# Fitting a nanobody to a bacterial thioesterase

This site on a bacterial thioesterase poses a mixed chemical problem. Its strands and loops place hydrophobic side chains beside charged and polar ones, so a binder must cover greasy surface while leaving polar groups with water or a hydrogen-bonding partner. The structures here are computed, and every effect on binding is a prediction rather than a measurement.

Target sequence: MARIKIELPQEFDFSTEIPLRISDINYGGHLGHDSVVSLTHEARVRFLREYGYSELNIEGSALIVSDLVVVYRSEAFYGETVKIDIAVCDFNKYGCDLVYRITDKETQREIARVKTGIVFFDYATKKVVNVPEKFKSLFASKDEYKITIV

Starting nanobody: EVQLVESGGGLVQPGGSLRLSCAASGRTSGLSIMAWFRQAPGQEREFVAGILLLADIPLYADSVRGRFTNSRDNSKNTLYLQMNSLRAEDTAVYYCAAMGAGGKGEFEEAEDYDYWGQGTLVTVSS

Here is the predicted structure of the unmutated complex.
Amino acid sequence: MARIKIELPQEFDFSTEIPLRISDINYGGHLGHDSVVSLTHEARVRFLREYGYSELNIEGSALIVSDLVVVYRSEAFYGETVKIDIAVCDFNKYGCDLVYRITDKETQREIARVKTGIVFFDYATKKVVNVPEKFKSLFASKDEYKITIV
Amino acid sequence: EVQLVESGGGLVQPGGSLRLSCAASGRTSGLSIMAWFRQAPGQEREFVAGILLLADIPLYADSVRGRFTNSRDNSKNTLYLQMNSLRAEDTAVYYCAAMGAGGKGEFEEAEDYDYWGQGTLVTVSS
């Protein structure tokens, strides 16, 4: 199996806290793998709202998730609150990466690292479009971030 | 490891049509983009068409938009390229390529693709 490593940036652009609900917990009594993706999605929407954006409208373009990588580190349980840090990384012509660090708020235990590939899209023309320059200008370069497939 | 095998190339008159196939095998669940590139003699490989696999969003170079249509058969892990209204400048070796998850998402850049097929020749000539 391919092994994927996510090396986190030194700084993050946004943080939010989400208490785990019983619906996030799988039959085995811990945070479900699919729930990590759902929590990531919630955090992404909150991040965009902080800047006056939505997934359907970032400076007139939509955000499309082009790929997803999850690296699981430890389990999480009902009654815990997760902290999700988001960094915008690795801009290219059509998009960027969003990089997520999920930790337990109280203990700082690392639960997971997530990466979503982002591509900007115009639904009216059905074309992938360039990253909006105003969006790109909001975020500093993050040279420490790397994603490696072994 | 991913293997890509193209088929469907051949000789066709201007205005004609061809359908290319790319069969993917191996560890295909980790792929993010599949694409077609082409290379004419003396030219660099250029992006033709592709698909963002997770979002199921087709991608086209402007030179082929409206003439070429990609599609796929998920049950067979096969990407198709329907080429209509062919022109002499479409003559090239066509390559299937794939990019793994964690790639940069610069779908037009051949150097960012991890897996390549052997190529299939398309000749558009009278």
């Amino acid at each position: 199996m391919a092994r994927i490593k996510i090396e986190l940036p030194q700084e993050f652009d946004f943080s939010t806290e989400i208490p785990l609900r019983i619906s996030d917990i799988n039959y085995g009594g811990h945070l479900g793998h699919d729930s990590v993706v759902s929590l990531t999605h919630e955090a992404r929407v909150r991040f965009l709202r902080e800047y006056g954006y939505s997934e359907l409208n970032i400076e007139g373009s939509a955000l499309i998730v082009s790929d997803l990588v999850v690296v699981y580190r430890s389990e999480a349980f009902y009654g815990e609150t997760v902290k999700i840090d988001i960094a915008v990384c690795d801009f290219n012509k059509y998009g960027c990466d969003l990089v997520y660090r999920i930790t337990d708020k109280e203990t700082q235990r690392e639960i997971a690292r997530v990466k979503t590939g982002i591509v900007f899209f115009d639904y009216a023309t059905k074309k992938v479009v360039n990253v909006p320059e105003k969006f790109k200008s909001l975020f500093a370069s993050k040279d420490e971030y790397k994603i490696t497939i072994v | 490891e991913v293997q890509l095998v193209e088929s469907g190339g051949g000789l066709v008159q201007p205005g004609g049509s061809l359908r290319l196939s790319c069969a993917a095998s191996g560890r295909t669940s980790g792929l993010s983009i599949m694409a077609w590139f082409r290379q004419a003699p003396g030219q660099e490989r250029e992006f033709v068409a592709g698909i963002l696999l997770l979002a199921d969003i087709p991608l086209y170079a402007d030179s082929v938009r409206g003439r070429f249509t990609n599609s796929r058969d998920n049950s067979k892990n096969t990407l198709y390229l329907q080429m209509n209204s062919l022109r002499a400048e479409d003559t090239a070796v066509y390559y299937c390529a794939a990019m793994g998850a964690g790639g940069k998402g610069e779908f037009e850049e051949a150097e960012d693709y991890d897996y390549w097929g052997q190529g299939t020749l398309v000749t558009v000539s009278s």

Numbering is sequential along each chain, with no antibody scheme. Edits always refer to the binder, whose binding loops are CDR1, CDR2 and CDR3. Each variant is compared with the parent sequence, the best design up to that point.

## Binding loops against the target's strands

Problem: In CDR3, Gly102 grazes the target around Asp67 and Ile147, while Glu106 rests on target Asn92. What does Gly102Leu + Glu106Thr do?

Solution: Predicted affinity falls, and the parent sequence stays. Leu102 packs against target Ile147, Thr148 and Ile149, but Thr106 hardly reaches Asn92, and binder Ser32 leaves target Asp67. The losses may outweigh the new packing, though neither edit is tested alone.

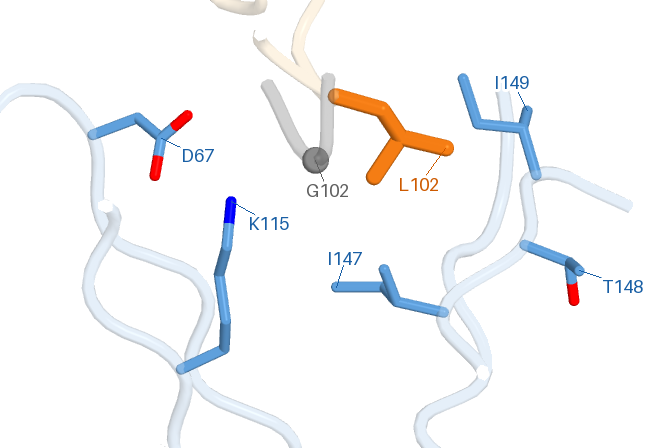
Gly102Leu near target Asp67, Ile147 and Ile149, with the old residue in gray, the new one in orange and target residues in blue. Each close-up shows one of several predicted models, with close polar atoms joined by dashes; the text follows the consensus of the predictions, so the two can differ.

Problem: Ile57 in CDR2 lies against target Phe121. How does Ile57Trp fare?

Solution: Predicted affinity decreases, so Ile57 remains. Tryptophan reaches target Ile64 and Tyr123 as well as Phe121, but binder Leu59 leaves target Val128, and binder Lys104 loses its salt bridge to target Asp90. Accommodating the ring probably shifts the binder.

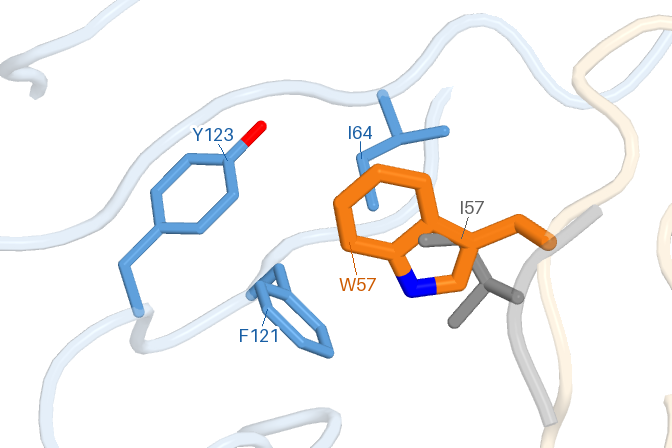
Ile57Trp beside target Ile64, Phe121 and Tyr123.

Problem: Leu54 in CDR2 covers target strand residues Val65, Ser66 and Asp67, and Phe107 in CDR3 contacts target Tyr94 and Val128. What follows from Leu54Ile + Phe107His?

Solution: Predicted affinity falls sharply, and both edits are dropped. The modeled binder has no reliable placement, so its contacts cannot explain the result. Altered branching at 54 or a more polar ring at 107 could each disturb packing.

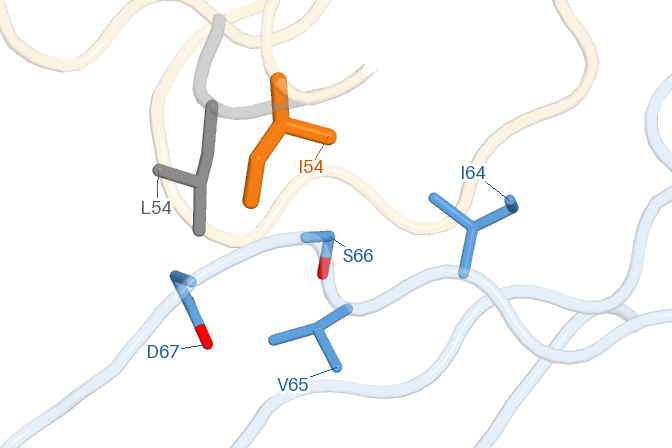
Leu54Ile beside target Ile64, Val65, Ser66 and Asp67.

Problem: Leu54 lies along that same strand, while Gly103 in CDR3 brushes target Asp67 and Lys115. What happens with Leu54His + Gly103His?

Solution: A large decrease in predicted affinity leaves the parent sequence in place. The binding arrangement is again uncertain. Histidine might replace leucine's hydrophobic surface poorly, or crowd the space around the glycine.

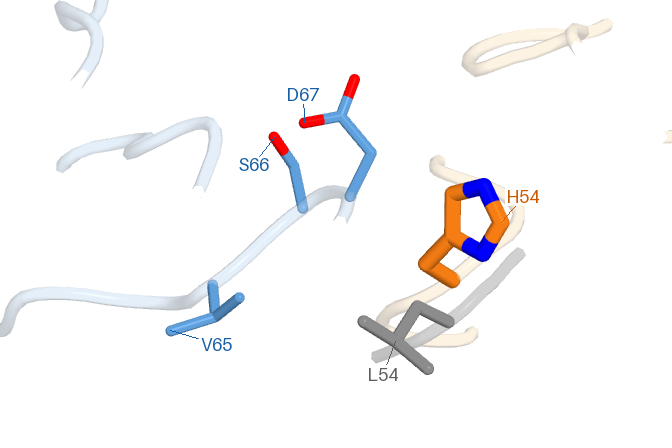
Leu54His beside target Val65, Ser66 and Asp67.

## Around target Phe121, Tyr94 and Val128

Problem: Ile57 touches target Phe121. Glu108 in CDR3 forms a salt bridge with target Lys93 and both packs against and hydrogen-bonds to target Tyr94. What does Ile57Val + Glu108Asp do?

Solution: Predicted affinity rises, and both edits enter the parent sequence. Val57 keeps Phe121, and Asp108 keeps both Tyr94 interactions while giving up the salt bridge. Binder Glu106 gains a hydrogen bond to the backbone of target Lys93. Shorter side chains may let the loops settle better, but the credit cannot be divided.

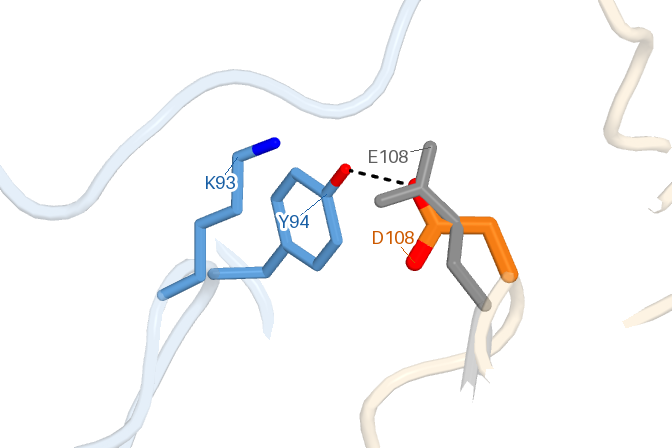
Glu108Asp beside target Lys93 and Tyr94.

Problem: Leu54 covers target Val65 through Asp67, and its neighbor Ala55 skims target Ile64 and Val65. How does Leu54Met + Ala55Trp fare?

Solution: Predicted affinity falls steeply, and the pair is discarded. No dependable complex emerges to show why. Tryptophan may be too bulky beside the strand, or flexible methionine may fail to reproduce leucine's fit.

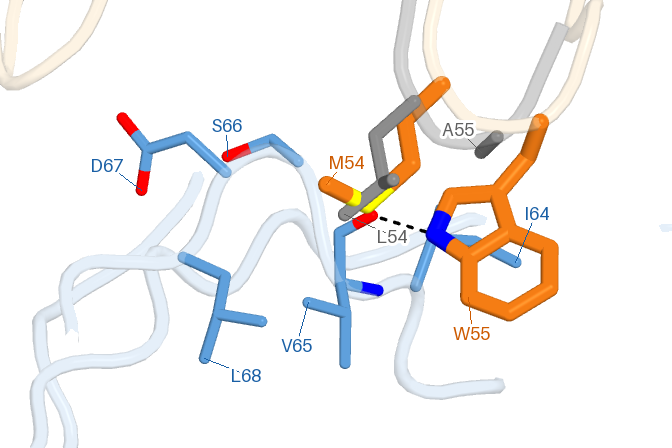
Leu54Met + Ala55Trp along target Ile64 through Leu68.

Problem: Leu52 in CDR2 sits against target Ser66 and Val119. What is the effect of Leu52Phe?

Solution: Predicted affinity increases, and Phe52 is carried forward. The ring keeps both contacts and adds target Val128. Binder Gly102 gains a backbone hydrogen bond to target Asp67, although binder Leu54 loses Ser66. The broader side chain probably covers this largely hydrophobic patch more fully.

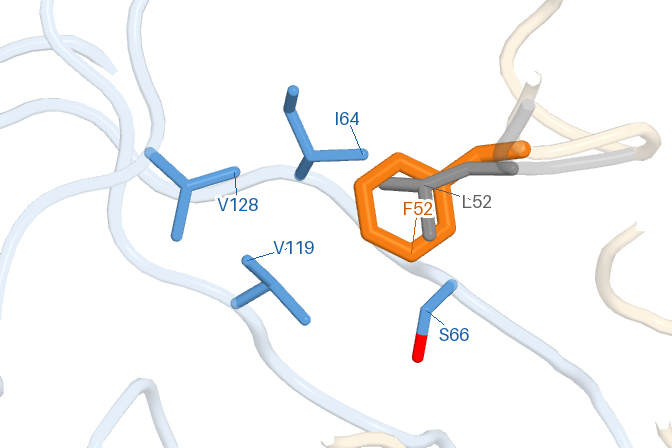
Leu52Phe among target Ile64, Ser66, Val119 and Val128.

## Across the CDR2 and CDR3 patches

Problem: Gly102 now hydrogen-bonds through its backbone to target Asp67, and Gly105 lightly touches target Asn92. What does Gly102Val + Gly105Pro do?

Solution: Predicted affinity decreases, so both glycines stay. Val102 meets target Ile4, Ile147 and Ile149, and Pro105 meets target Asn92 and Tyr94. However, the Asp67 bond disappears, as does the backbone hydrogen bond between binder Lys104 and Asn92. A stiffer loop may gain packing at the expense of polar geometry.

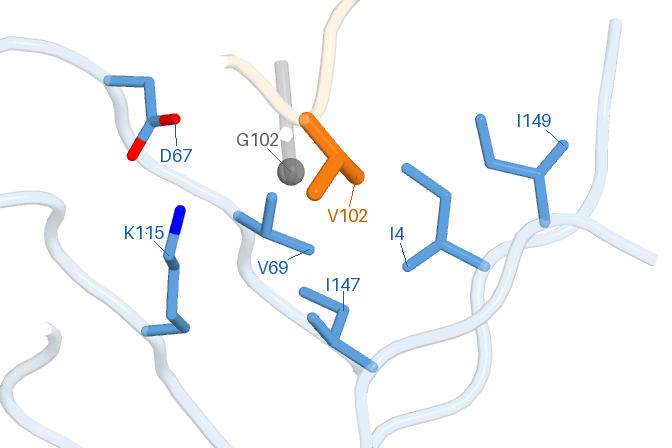
Gly102Val near target Ile4, Asp67, Ile147 and Ile149.

Problem: In the current parent sequence, Val57 contacts target Ile64 and Phe121. How does Val57Phe fare?

Solution: Predicted affinity falls sharply, and valine is retained. The ring adds target Tyr123, but binder Phe52 and Leu59 both lose target Val128, and binder Ala101 loses target Asp67. As with tryptophan, an aromatic group here seems to displace contacts elsewhere.

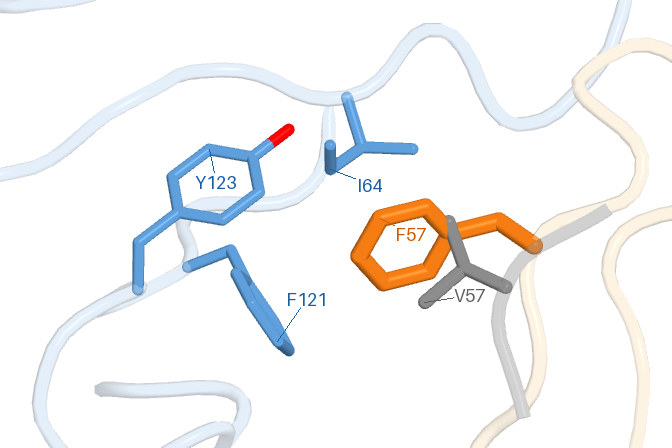
Val57Phe beside target Ile64, Phe121 and Tyr123.

Problem: Phe107 spans target Tyr94 and Val128, while Asp108 hydrogen-bonds to Tyr94 and rests against it. What follows from Phe107Val + Asp108Phe?

Solution: Predicted affinity decreases greatly, and neither edit is kept. Val107 only grazes Tyr94. Phe108 takes up packing against Tyr94 and Val128 but cannot supply the hydrogen bond, and binder Arg65 loses a bond to the backbone of target Lys126. A ring one position along apparently cannot replace the original pair.

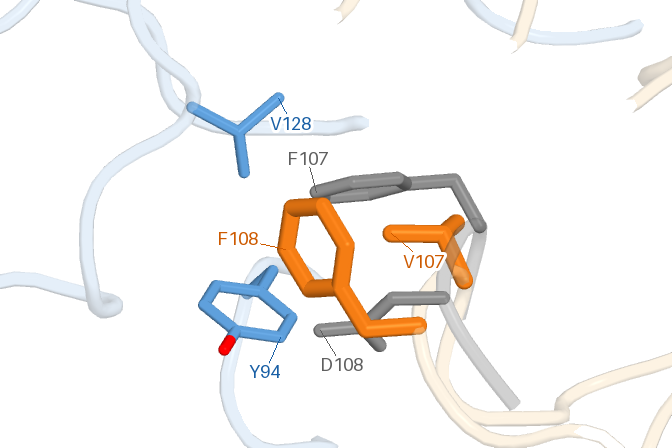
Phe107Val + Asp108Phe beside target Tyr94 and Val128.

Problem: Val57 rests on target Ile64 and Phe121, and Phe107 on target Tyr94 and Val128. What does Val57Ile + Phe107Pro do?

Solution: The variant is set aside after a large fall in predicted affinity. Ile57 keeps valine's partners, whereas Pro107 loses Val128. New hydrogen bonds form elsewhere, but others break, along with the salt bridge from binder Asp62 to target Lys127. Replacing the aromatic ring with proline is the likelier cause, though it is not isolated.

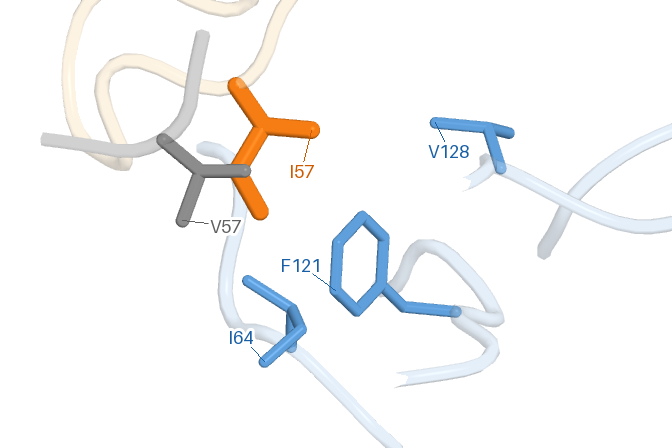
Val57Ile near target Ile64, Phe121 and Val128.

## From target Asp67 to Val128

Problem: In CDR3, Ala101 lies against target Asp67, and Lys104 makes a backbone hydrogen bond to target Asn92. How does Ala101Gly + Lys104Tyr fare?

Solution: Predicted affinity falls steeply, so the parent sequence stands. Both new residues make only glancing contacts. Binder Gly102 loses its bond to Asp67, and binder Leu59 leaves target Val128. Added flexibility at 101, a bulky ring at 104, or both may unseat the loop.

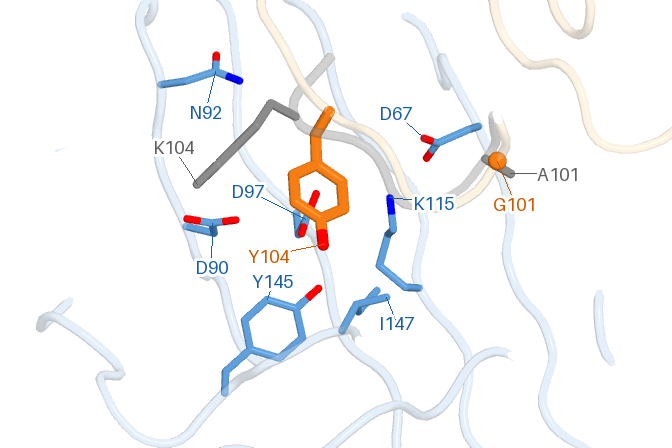
Ala101Gly + Lys104Tyr near target Asp67, Asp90, Asn92 and Lys115.

Problem: Gly103 makes faint contact with target Asp67 and Lys115. What is the effect of Gly103Asn?

Solution: Predicted affinity is essentially unchanged, and glycine stays. Asn103 just brushes Asp67, while binder Ala101 and Glu106 lose their packing against target Asp67 and Asn92, respectively. The contacts do not explain why these losses are tolerated.

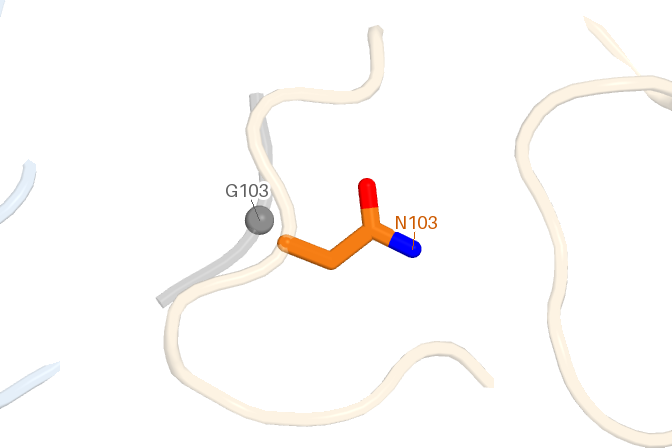
Gly103Asn, with no target residue close enough to be drawn.

Problem: Gly100 in CDR3 has no steady target contact, and the Gly102 backbone bonds to target Asp67. What happens with Gly100Leu + Gly102Thr?

Solution: Predicted affinity rises, and both edits join the parent sequence. Leu100 skims target Ile149, while Thr102 exchanges the Asp67 bond for packing against target Ile4 and Ile147. Binder Ser32 now hydrogen-bonds to Asp67, and binder Ala101 makes a backbone bond to target Lys115. Binder Leu54 regains target Ser66, though binder Leu59 loses target Val128. Unlike the earlier pairs involving 102, this one adds hydrogen bonds along with packing, which may explain the gain. Either edit could be responsible.

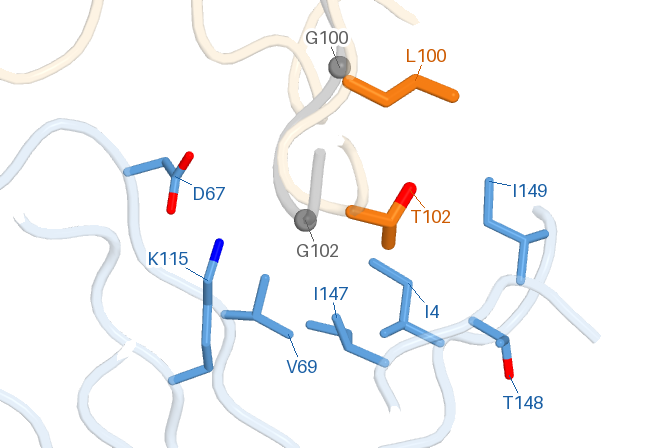
Gly100Leu + Gly102Thr near target Ile4, Asp67, Lys115, Ile147 and Ile149.

Problem: Phe52 covers target Ser66, Val119 and Val128, and Phe107 covers target Tyr94 and Val128. What does Phe52Val + Phe107Val do?

Solution: Predicted affinity decreases sharply, and both rings are retained. Val52 holds only Ser66, and Val107 scarcely reaches its partners. Binder Leu59 picks up target Phe121 and Val128, apparently without compensating. The valines are probably too short to cover the hydrophobic surface.

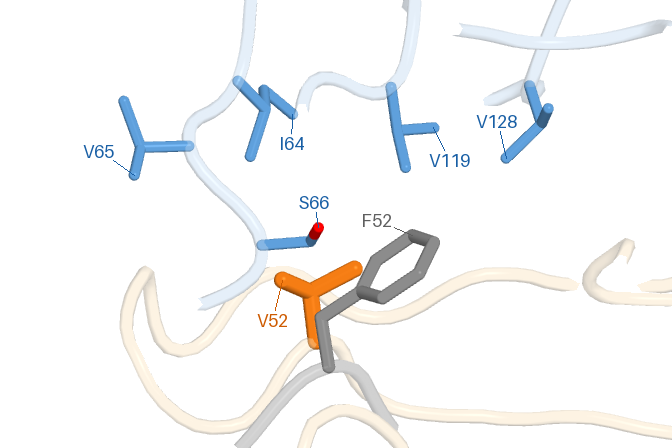
Phe52Val near target Ser66, Val119 and Val128.

## What this target wants from a binder

The best design carries Leu52Phe + Ile57Val + Gly100Leu + Gly102Thr + Glu108Asp. Its predicted affinity is far above that of the start, and its interface is modeled with confidence.

Final sequence: EVQLVESGGGLVQPGGSLRLSCAASGRTSGLSIMAWFRQAPGQEREFVAGIFLLADVPLYADSVRGRFTNSRDNSKNTLYLQMNSLRAEDTAVYYCAAMLATGKGEFDEAEDYDYWGQGTLVTVSS

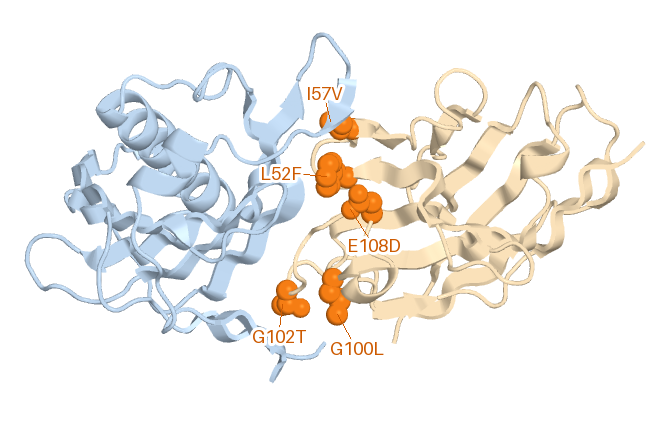
The final complex, with the target in pale blue, the binder in pale orange and side chains that differ from the start as orange spheres.

The predictions favor phenylalanine at binder positions 52 and 107, together covering target Val119, Val128 and Tyr94. A single edit supports 52, while the case for 107 rests on paired edits. Position 57 suits a compact aliphatic residue against target Ile64 and Phe121. Leu54 appears worth keeping along target Val65 through Asp67, although it is never changed alone.

Around this core, the predictions favor satisfied polar groups: binder Ser32 with target Asp67, Ala101 with target Lys115, Lys104 with target Asn92, Glu106 with the target Lys93 backbone, and Asp108 with target Tyr94. Thr102, introduced together with Leu100, adds modest packing against target Ile4 and Ile147.

They argue against aromatic residues at 57, removing the phenyl ring at 107, and CDR3 changes that sacrifice hydrogen bonds without replacing them. Extra contacts at an edited residue can accompany lower predicted affinity, so judge each edit across the whole interface.